Computational notebook: nanobody edits against an SHSP domain-containing protein

Target, SHSP domain-containing protein from Deinococcus (possibly one domain of it): MDDLVLKRLGSLMKLREDIEVLSGTGRWTPSSDWLETDSHVILVMDLPGIDPESLEIQEEDTLLTVAGKREDLEIPGTAIHKERPGADFVREFQMPRDTMPGSAQARLRNGVLVISFEKSTKVINAE

Starting binder, a nanobody, with both chains numbered sequentially from their first residue: EVQLQASGGGLVQAGGSLRLSCAASGSNIRFKYSAWYRQSPGKERELVAKSKDGITYYADSVKGRFTISNDAAKNTVDLQMNSLKPEDTAVYYCNALFIVTEGGRKHADGVWGQGTQVTVSS

Here is the predicted structure of the unmutated complex.
């Protein structure tokens, strides 16, 4: 019973994805989480197969842009079924908190990107 | 972990020159790209110069006066600033993305350096 429900949900999600591809939205959109501690905000992004040489990270004001591409596979053959999106991604994020300029640290390891930002700790001096 | 250290700021008279240097700590690292930004009080941080794969870009306000260059032996990215003007007064920040090789595996680290103050007096 549960397996049948999961199969039906999978079919509906596949149909949605197919519609997105036909509409020209088949770009790779990696899954990501924003996390928060007392002192930091942290972006965690799953980038399976990413080529580290392709990673780009840009901060501009309150906008964070992350881009890259998967490594080319050297597997011979013609596709019978194709579900994987295009190899390139661009994700844009509005920063969820005020952060200290120049505090970003990024680490890409094993297909997982972690970017941490120090939250603003400035005390506004009303002097 | 890779860190960037910016240096070379200071006080200089208009028309003078300064050379900023941004040094990366660590071994088995390579700059993927590097950039210099600046921020004046009350203004947004702006890109001044960047270098990626041997291609350079300069903001119009500094083109012809500033030169970004790399020194692979020292793992530094430098910004040569000539013909300085009072409007160049700002805190200058370097930013870089590194490819780090450990045990034959490639990783990427992206960091900002701490700012260095440049003050140009008239």
């Amino acid at each position: 019973m549960d397996d049948l429900v999961l199969k039906r949900l999978g079919s509906l999600m596949k149909l949605r994805e197919d519609i997105e591809v036909l509409s020209g939205t088949g770009r790779w959109t990696p899954s990501s989480d924003w996390l928060e501690t007392d002192s930091h905000v942290i972006l965690v992004m799953d980038l399976p197969g990413i080529d580290p040489e392709s990673l780009e990270i840009q901060e501009e004001d309150t906008l964070l842009t992350v881009a890259g591409k998967r490594e080319d596979l050297e597997i011979p053959g013609t596709a019978i079924h194709k579900e994987r999106p295009g190899a390139d991604f661009v994700r844009e994020f509005q920063m969820p908190r005020d952060t200290m300029p120049g505090s970003a640290q990024a680490r890409l390891r094993n297909g997982v990107l972690v970017i941490s930002f120090e939250k603003s700790t400035k005390v506004i001096n009303a002097e | 972990e890779v860190q960037l250290q910016a240096s070379g700021g200071g006080l200089v008279q208009a028309g003078g020159s300064l050379r900023l240097s941004c040094a990366a700590s660590g071994s088995n690292i390579r700059f993927k790209y590097s950039a210099w930004y600046r921020q004046s009080p009350g203004k947004e941080r702006e890109l001044v110069a960047k270098s990626k794969d041997g291609i350079t870009y300069y903001a119009d306000s500094v083109k012809g006066r500033f030169t970004i260059s790399n020194d692979a032996a020292k793992n530094t990215v430098d910004l040569q600033m000539n013909s300085l003007k009072p409007e160049d007064t700002a805190v200058y920040y370097c930013n870089a993305l590194f490819i780090v090789t450990e045990g034959g595996r490639k990783h990427a680290d992206g960091v900002w350096g701490q700012g260095t103050q440049v003050t140009v007096s008239s």

All structures here are models, and whether an edit helped, hurt or left binding unchanged was decided by computation, not by measurement.

1. The first candidate carried R105T, in CDR3, and its predicted affinity was about the same as that of the parent sequence. Arg105 had made a hydrogen bond to the target's Asn110; the shorter Thr105 held no lasting contact with the target. That bond therefore seems to have contributed little to the computed binding. The parent sequence stayed as it was.

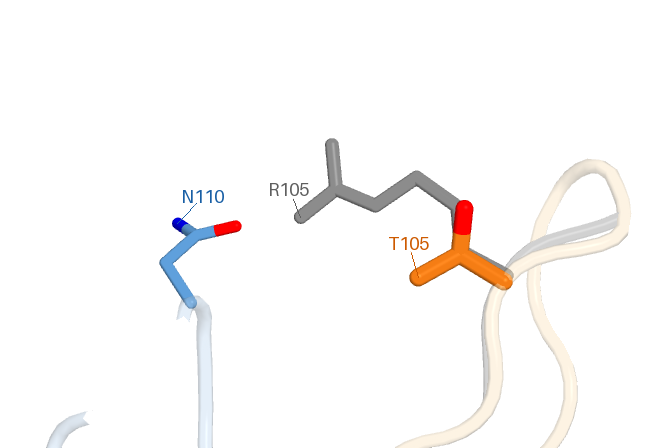
Close-up of R105T, with the old side chain gray, the new one orange and the target's Asn110 blue. These views use one predicted model apiece and draw its polar contacts as dashes; a bond that most other predictions lack is treated as absent in the text.

2. G110N, also in CDR3, was predicted to diminish binding severely. In the parent sequence, Gly110 had no side chain to place and joined the target's Ala106 through a backbone-to-backbone hydrogen bond. With Asn110 the model gave no trustworthy placement, so the fate of that bond cannot be read. Asn brings a polar amide close to nonpolar Ala106, a poor match that may have contributed. The edit was dropped.

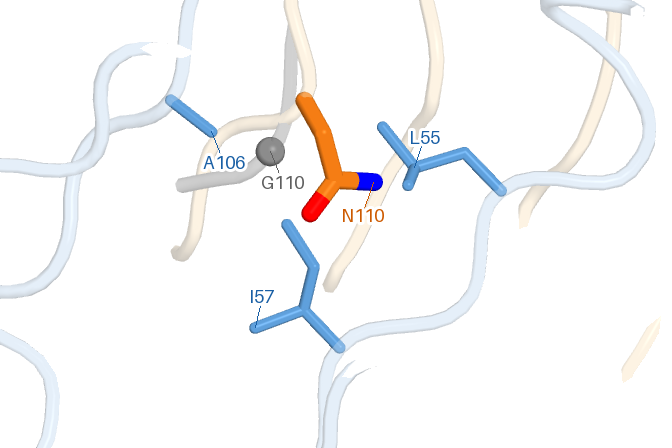
Close-up of G110N, with the target's Leu55, Ile57 and Ala106.

3. Two CDR3 edits were combined in H107W/G110T, and the candidate scored below the parent sequence. His107 had rested against the target's Arg109, while Gly110 had held its backbone bond to Ala106. Neither replacement could be placed with confidence. Trp is much larger than His and may have been hard to accommodate, but the pair was tested only together, so the loss cannot be assigned to either edit. Neither was kept.

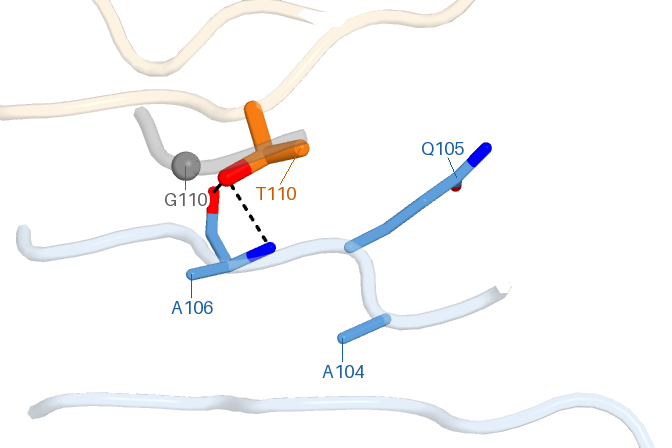
Close-up of G110T, with the target's Ala104, Gln105 and Ala106.

4. R105W returned to the CDR3 position that had faced the target's Asn110, and computed binding went down. Arg105 had offered that residue a flexible, charged side chain; Trp105 offered a broad, rigid aromatic one, and its position in the model was too uncertain to interpret. Since Thr had been tolerated here, the bulk of Trp is a likelier problem than the missing hydrogen bond. Arg105 remained in the parent sequence.

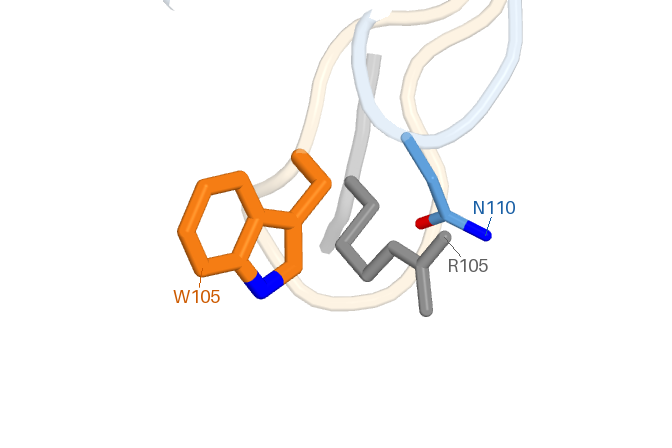
Close-up of R105W, with the target's Asn110.

5. The next candidate joined Y33I in CDR1 to V111P in CDR3, and the modelled interaction became far weaker. Tyr33 had made no lasting contact with the target, and Val111 had only grazed Ala104, so lost contacts do not explain so large a drop. Pro is rigid and may have disturbed the shape of the CDR3 loop, but the pairing leaves the share of each edit unknown, and no reliable pose was available to check. Both were discarded.

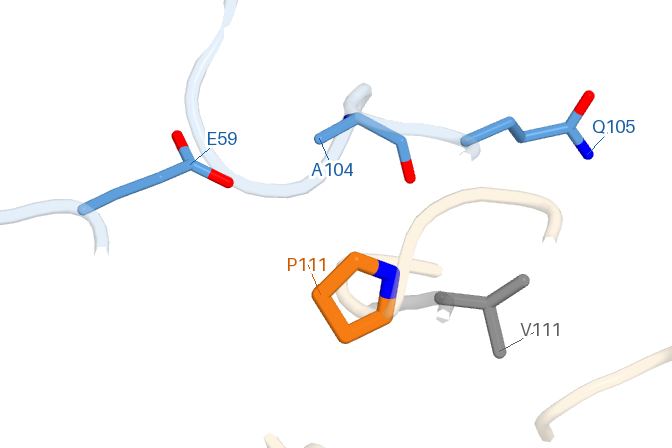
Close-up of V111P laid onto the earlier design's pose, with the target's Glu59, Ala104 and Gln105.

6. H107K/D109I changed two CDR3 residues facing the same target side chain, and predicted affinity was far lower. In the parent sequence, His107 lay against the target's Arg109 and the binder's Asp109 formed a salt bridge with it. The edits put a positive Lys near that positive Arg and removed the negative partner, so unfavorable charge is a reasonable inference. The new pose was not dependable, and the two effects cannot be separated. The parent sequence was unchanged.

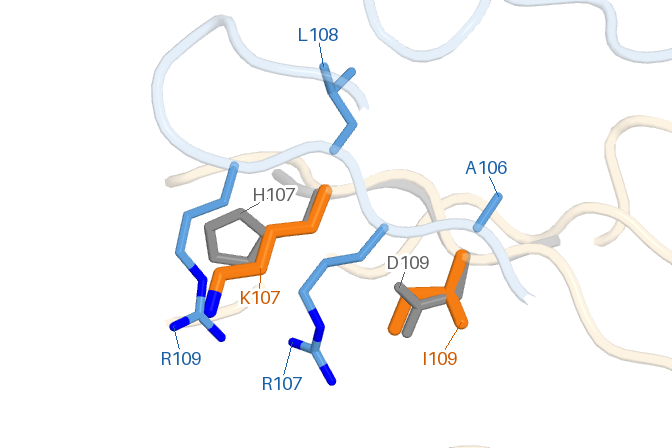
Close-up of H107K and D109I, with the target's Ala106, Arg107, Leu108 and Arg109.

7. With R105I, the candidate scored level with the parent sequence. The hydrogen bond from Arg105 to the target's Asn110 was gone, and Ile105 made no lasting contact of its own. The modelled pose also shifted: Lys52 now lay against Glu56, Tyr93 touched Pro101, and Trp112 gained a backbone-to-backbone hydrogen bond with Ala104. These gains may have offset the loss. With no predicted advantage, the edit was not carried forward.

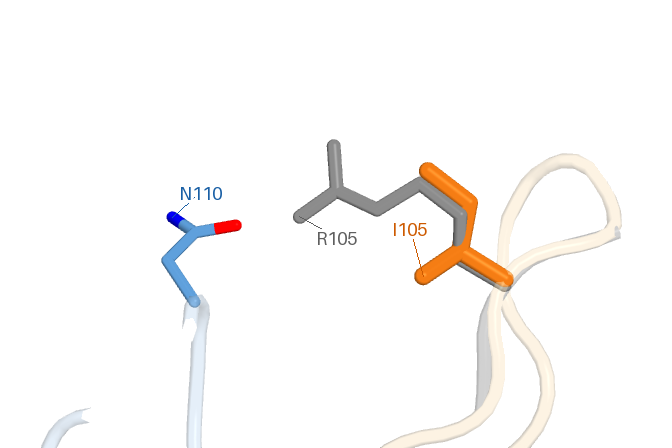
Close-up of R105I, with the target's Asn110.

8. L97G removed a CDR3 side chain, yet the modelled interaction held steady. Leu97 had packed against the target's Leu55, a nonpolar pairing that Gly97 could not replace. Meanwhile, the side chain of Lys32 in CDR1 gained hydrogen bonds to the backbone of Pro52 and Leu55, which may have compensated. The Leu97 contact thus looked dispensable by itself, but Gly offered no predicted gain, and Leu stayed.

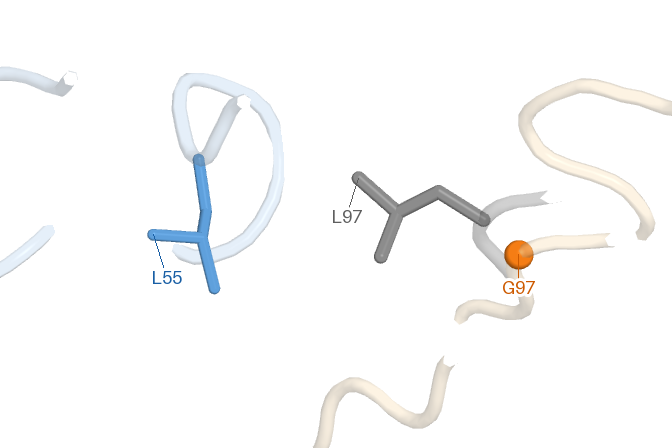
Close-up of L97G, with the target's Leu55.

9. H107V, a single CDR3 edit, was predicted to diminish binding. His107 had rested against the target's Arg109. Val107 is smaller, nonpolar and branched close to the backbone, but the model did not place it confidently, so there were no dependable new contacts to compare. The contacts do not explain this result. His107 was retained in the parent sequence.

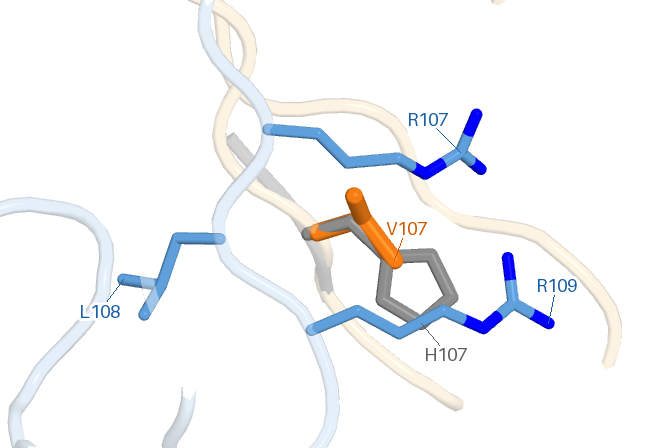
Close-up of H107V, with the target's Arg107, Leu108 and Arg109.

10. K32R in CDR1 was paired with L97D in CDR3, and computed binding fell a long way. Lys32 had packed against the target's Glu53 and bonded to its backbone, while Leu97 had covered Leu55. Asp97 put a negative charge close to a target stretch that already holds Asp51 and Glu53, so repulsion is one plausible cause. K32R was never tested separately, however, and no secure pose emerged. Both edits were left out.

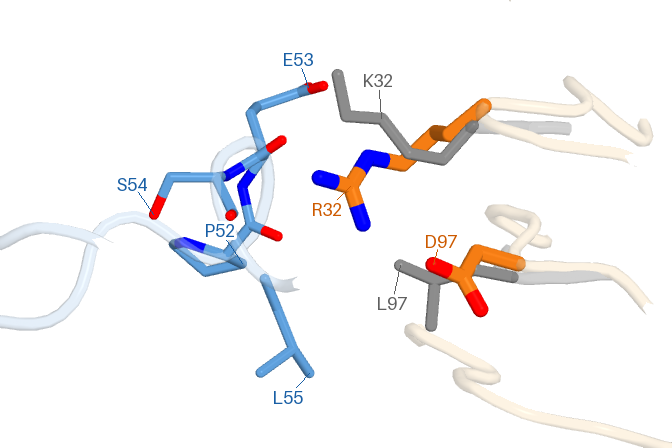
Close-up of K32R and L97D laid onto the earlier design's pose, with the target's Pro52, Glu53, Ser54 and Leu55.

11. G110L was predicted to boost binding, and it entered the parent sequence. Gly110 had offered only its backbone bond to the target's Ala106. Leu110 kept that bond and added a nonpolar side chain that settled against Ile57, Ala104 and Ala106. Covering these nonpolar residues is the likely source of the gain. In framework, the side chain of Arg45 also picked up a hydrogen bond to the backbone of Gly102.

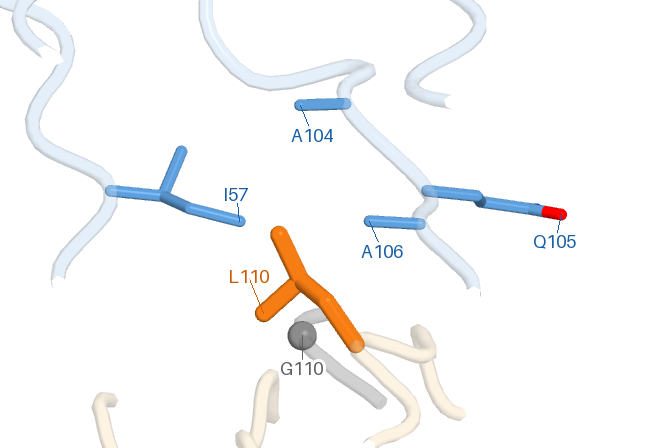
Close-up of G110L, with the target's Ile57, Ala104, Gln105 and Ala106.

12. L110V trimmed the newly placed Leu, and the candidate scored below the parent sequence. Val110 preserved the backbone bond to the target's Ala106 and still touched that residue, but it lost the packing against Ile57 and Ala104. Val is nonpolar too, only shorter, so reduced reach probably accounts for the drop. Leu110 stayed.

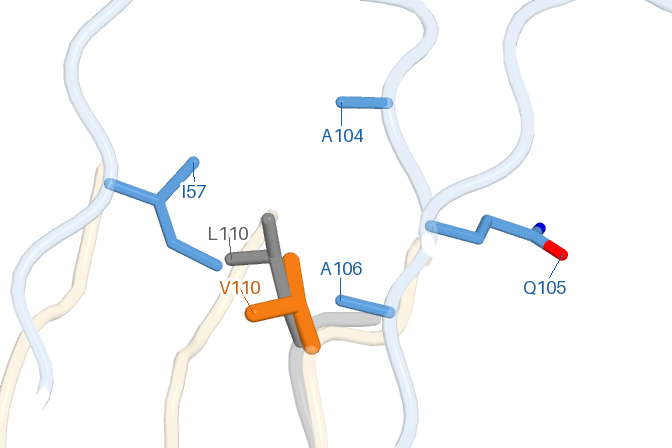
Close-up of L110V, with the target's Ile57, Ala104, Gln105 and Ala106.

13. H107G stripped the side chain from CDR3 position 107, and predicted affinity was higher. His107 had leaned on the target's Arg109; Gly107 made only slight contact with Pro52, Leu108 and Arg109. In its place, the binder's Glu102 came to lie against Arg109 and formed a salt bridge with it. Losing the His ring may have left room for this pairing of opposite charges. The edit joined the parent sequence.

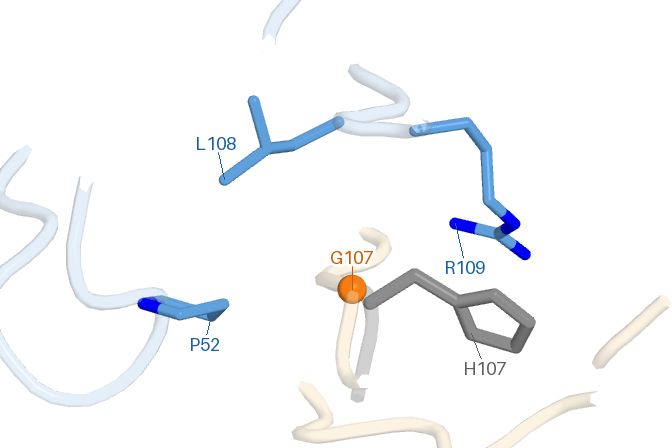
Close-up of H107G, with the target's Pro52, Leu108 and Arg109.

14. F31L in CDR1 and K106R in CDR3 were made together, and the modelled interaction got stronger. Position 31 had no lasting target contact before or after. Lys106 had packed against Pro52 and formed a salt bridge with Glu53; Arg106 kept the Pro52 contact but paired with Asp51 and Glu71 instead. Arg is longer and spreads its charge more widely, which may help it serve two acidic residues. The visible change was at 106, yet F31L was not isolated and may have contributed. Both edits were carried forward.

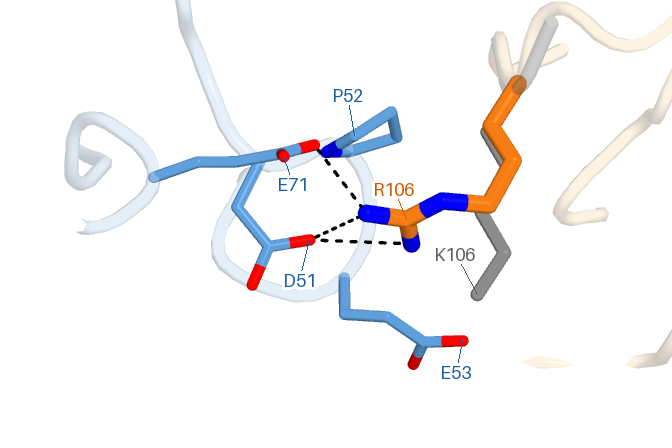
Close-up of K106R, with the target's Asp51, Pro52, Glu53 and Glu71.

15. L110P had a drastic effect: computed binding went down sharply. Leu110 had been packing against the target's Ala104 and Ala106 while holding the backbone bond to Ala106. Pro is rigid and lacks a backbone N–H, so it probably suits a position that relies on backbone pairing poorly. The model offered no reliable pose to confirm this. The parent sequence kept Leu110.

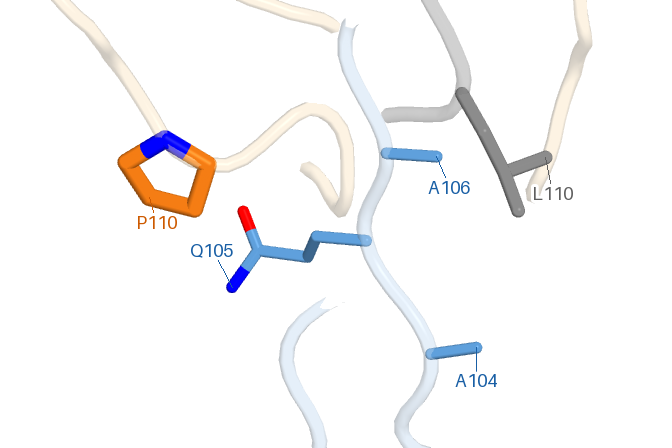
Close-up of L110P laid onto the earlier design's pose, with the target's Ala104, Gln105 and Ala106.

16. I55K replaced a nonpolar CDR2 side chain with a positive one, and predicted affinity barely moved. Neither Ile55 nor Lys55 made lasting contact with the target. A residue lying outside the modelled interface would be expected to matter little, even when its charge changes. Ile55 remained.

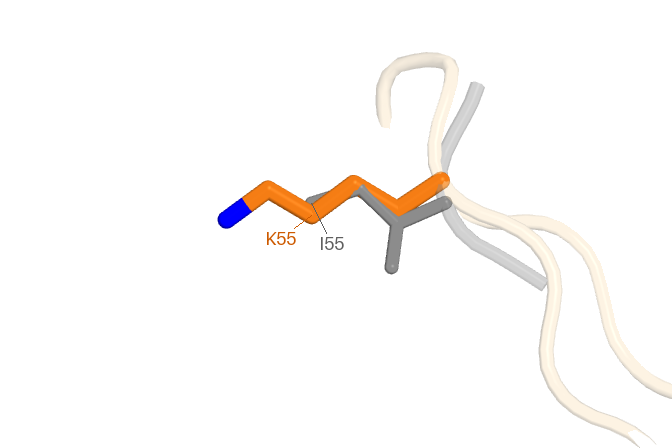
Close-up of I55K, where no target residue is close enough to be drawn.

17. I99R, in CDR3, was predicted to weaken binding greatly. Ile99 had nestled against the target's Pro52 and Glu53. Arg99 gained a salt bridge with Glu53 and still packed against it, but the contact with Pro52 was lost. Elsewhere, Glu102 formed a salt bridge with Arg107. The added charge pairs evidently did not make up for the change, perhaps because a nonpolar side chain suits Pro52 better. Ile99 was kept.

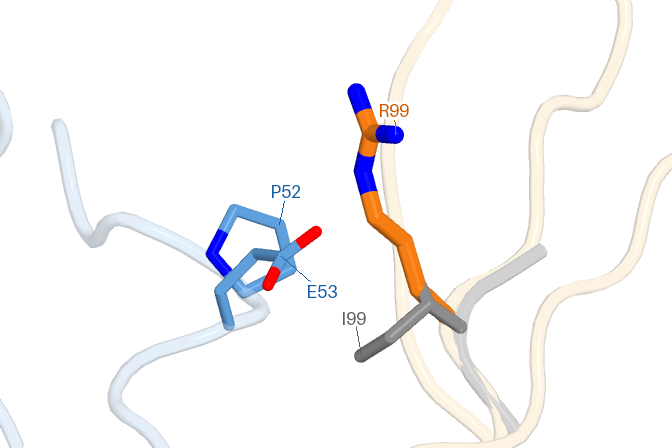
Close-up of I99R, with the target's Pro52 and Glu53.

18. R106K/L110V altered two CDR3 positions at once, and the candidate scored below the parent sequence. Lys106 still touched the target's Pro52 but exchanged the salt bridges with Asp51 and Glu71 for one with Glu53. Val110 kept its backbone bond and packing at Ala106 but lost Ala104. New contacts from Val100 to Arg109 and Glu102 to Arg107 did not rescue the score. The shorter Val may explain part of the loss, as it had scored lower alone in an earlier background; the share due to Lys106 is unknown. Neither edit was kept.

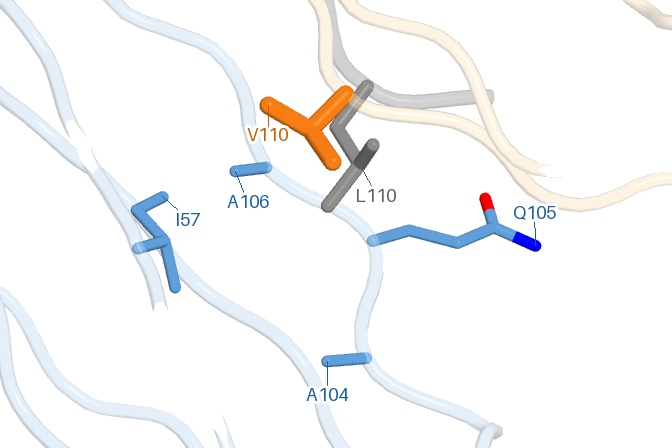
Close-up of L110V, with the target's Ile57, Ala104, Gln105 and Ala106.

The best design overall was the parent sequence formed by G110L, H107G and F31L/K106R, and its predicted affinity was far higher than that of the starting nanobody.

Final sequence: EVQLQASGGGLVQAGGSLRLSCAASGSNIRLKYSAWYRQSPGKERELVAKSKDGITYYADSVKGRFTISNDAAKNTVDLQMNSLKPEDTAVYYCNALFIVTEGGRRGADLVWGQGTQVTVSS

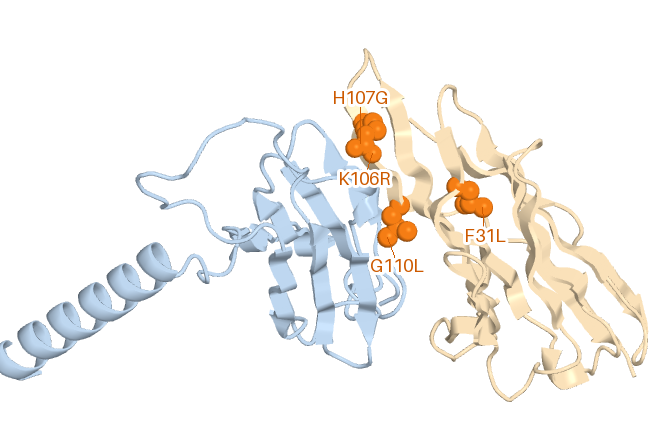
The whole final complex, with the target pale blue, the binder pale orange and the side chains that differ from the start shown as orange spheres.

What this target wants from a binder

The predictions favor a CDR3 that combines nonpolar packing, backbone pairing and well-placed charge. Position 110 gave the clearest lesson: Leu covered the target's Ala104 and Ala106 while its backbone bonded to Ala106. Val was predicted to be weaker, and Asn and Pro each did great harm in the background where they were tried. Thr was tested only alongside another edit.

At 107, the predictions favor Gly, which may leave Glu102 free to pair with the target's Arg109. Val scored lower than His there; Trp and Lys also appeared in losing candidates, but only in pairs. At 99, a nonpolar Ile against Pro52 was strongly preferred to Arg.

Positive side chains suit the acidic patch. Arg106 reached Asp51 and Glu71, though its advantage over Lys was never separated from other edits. In the final model, Arg30 and Lys32 met Glu53, and Lys52 met Glu56. Asp109 paired with the target's Arg109, and Ala108 bonded through its backbone to Leu108 and Arg109. These contacts are worth keeping, although no edit tested any of them alone.

Some positions were forgiving. Thr or Ile at 105, Gly at 97 and Lys at 55 changed little, but Trp at 105 was predicted to hurt. The predictions advise against Pro at 110, and suggest caution with Pro at 111 and Asp at 97, whose effects were seen only in combination.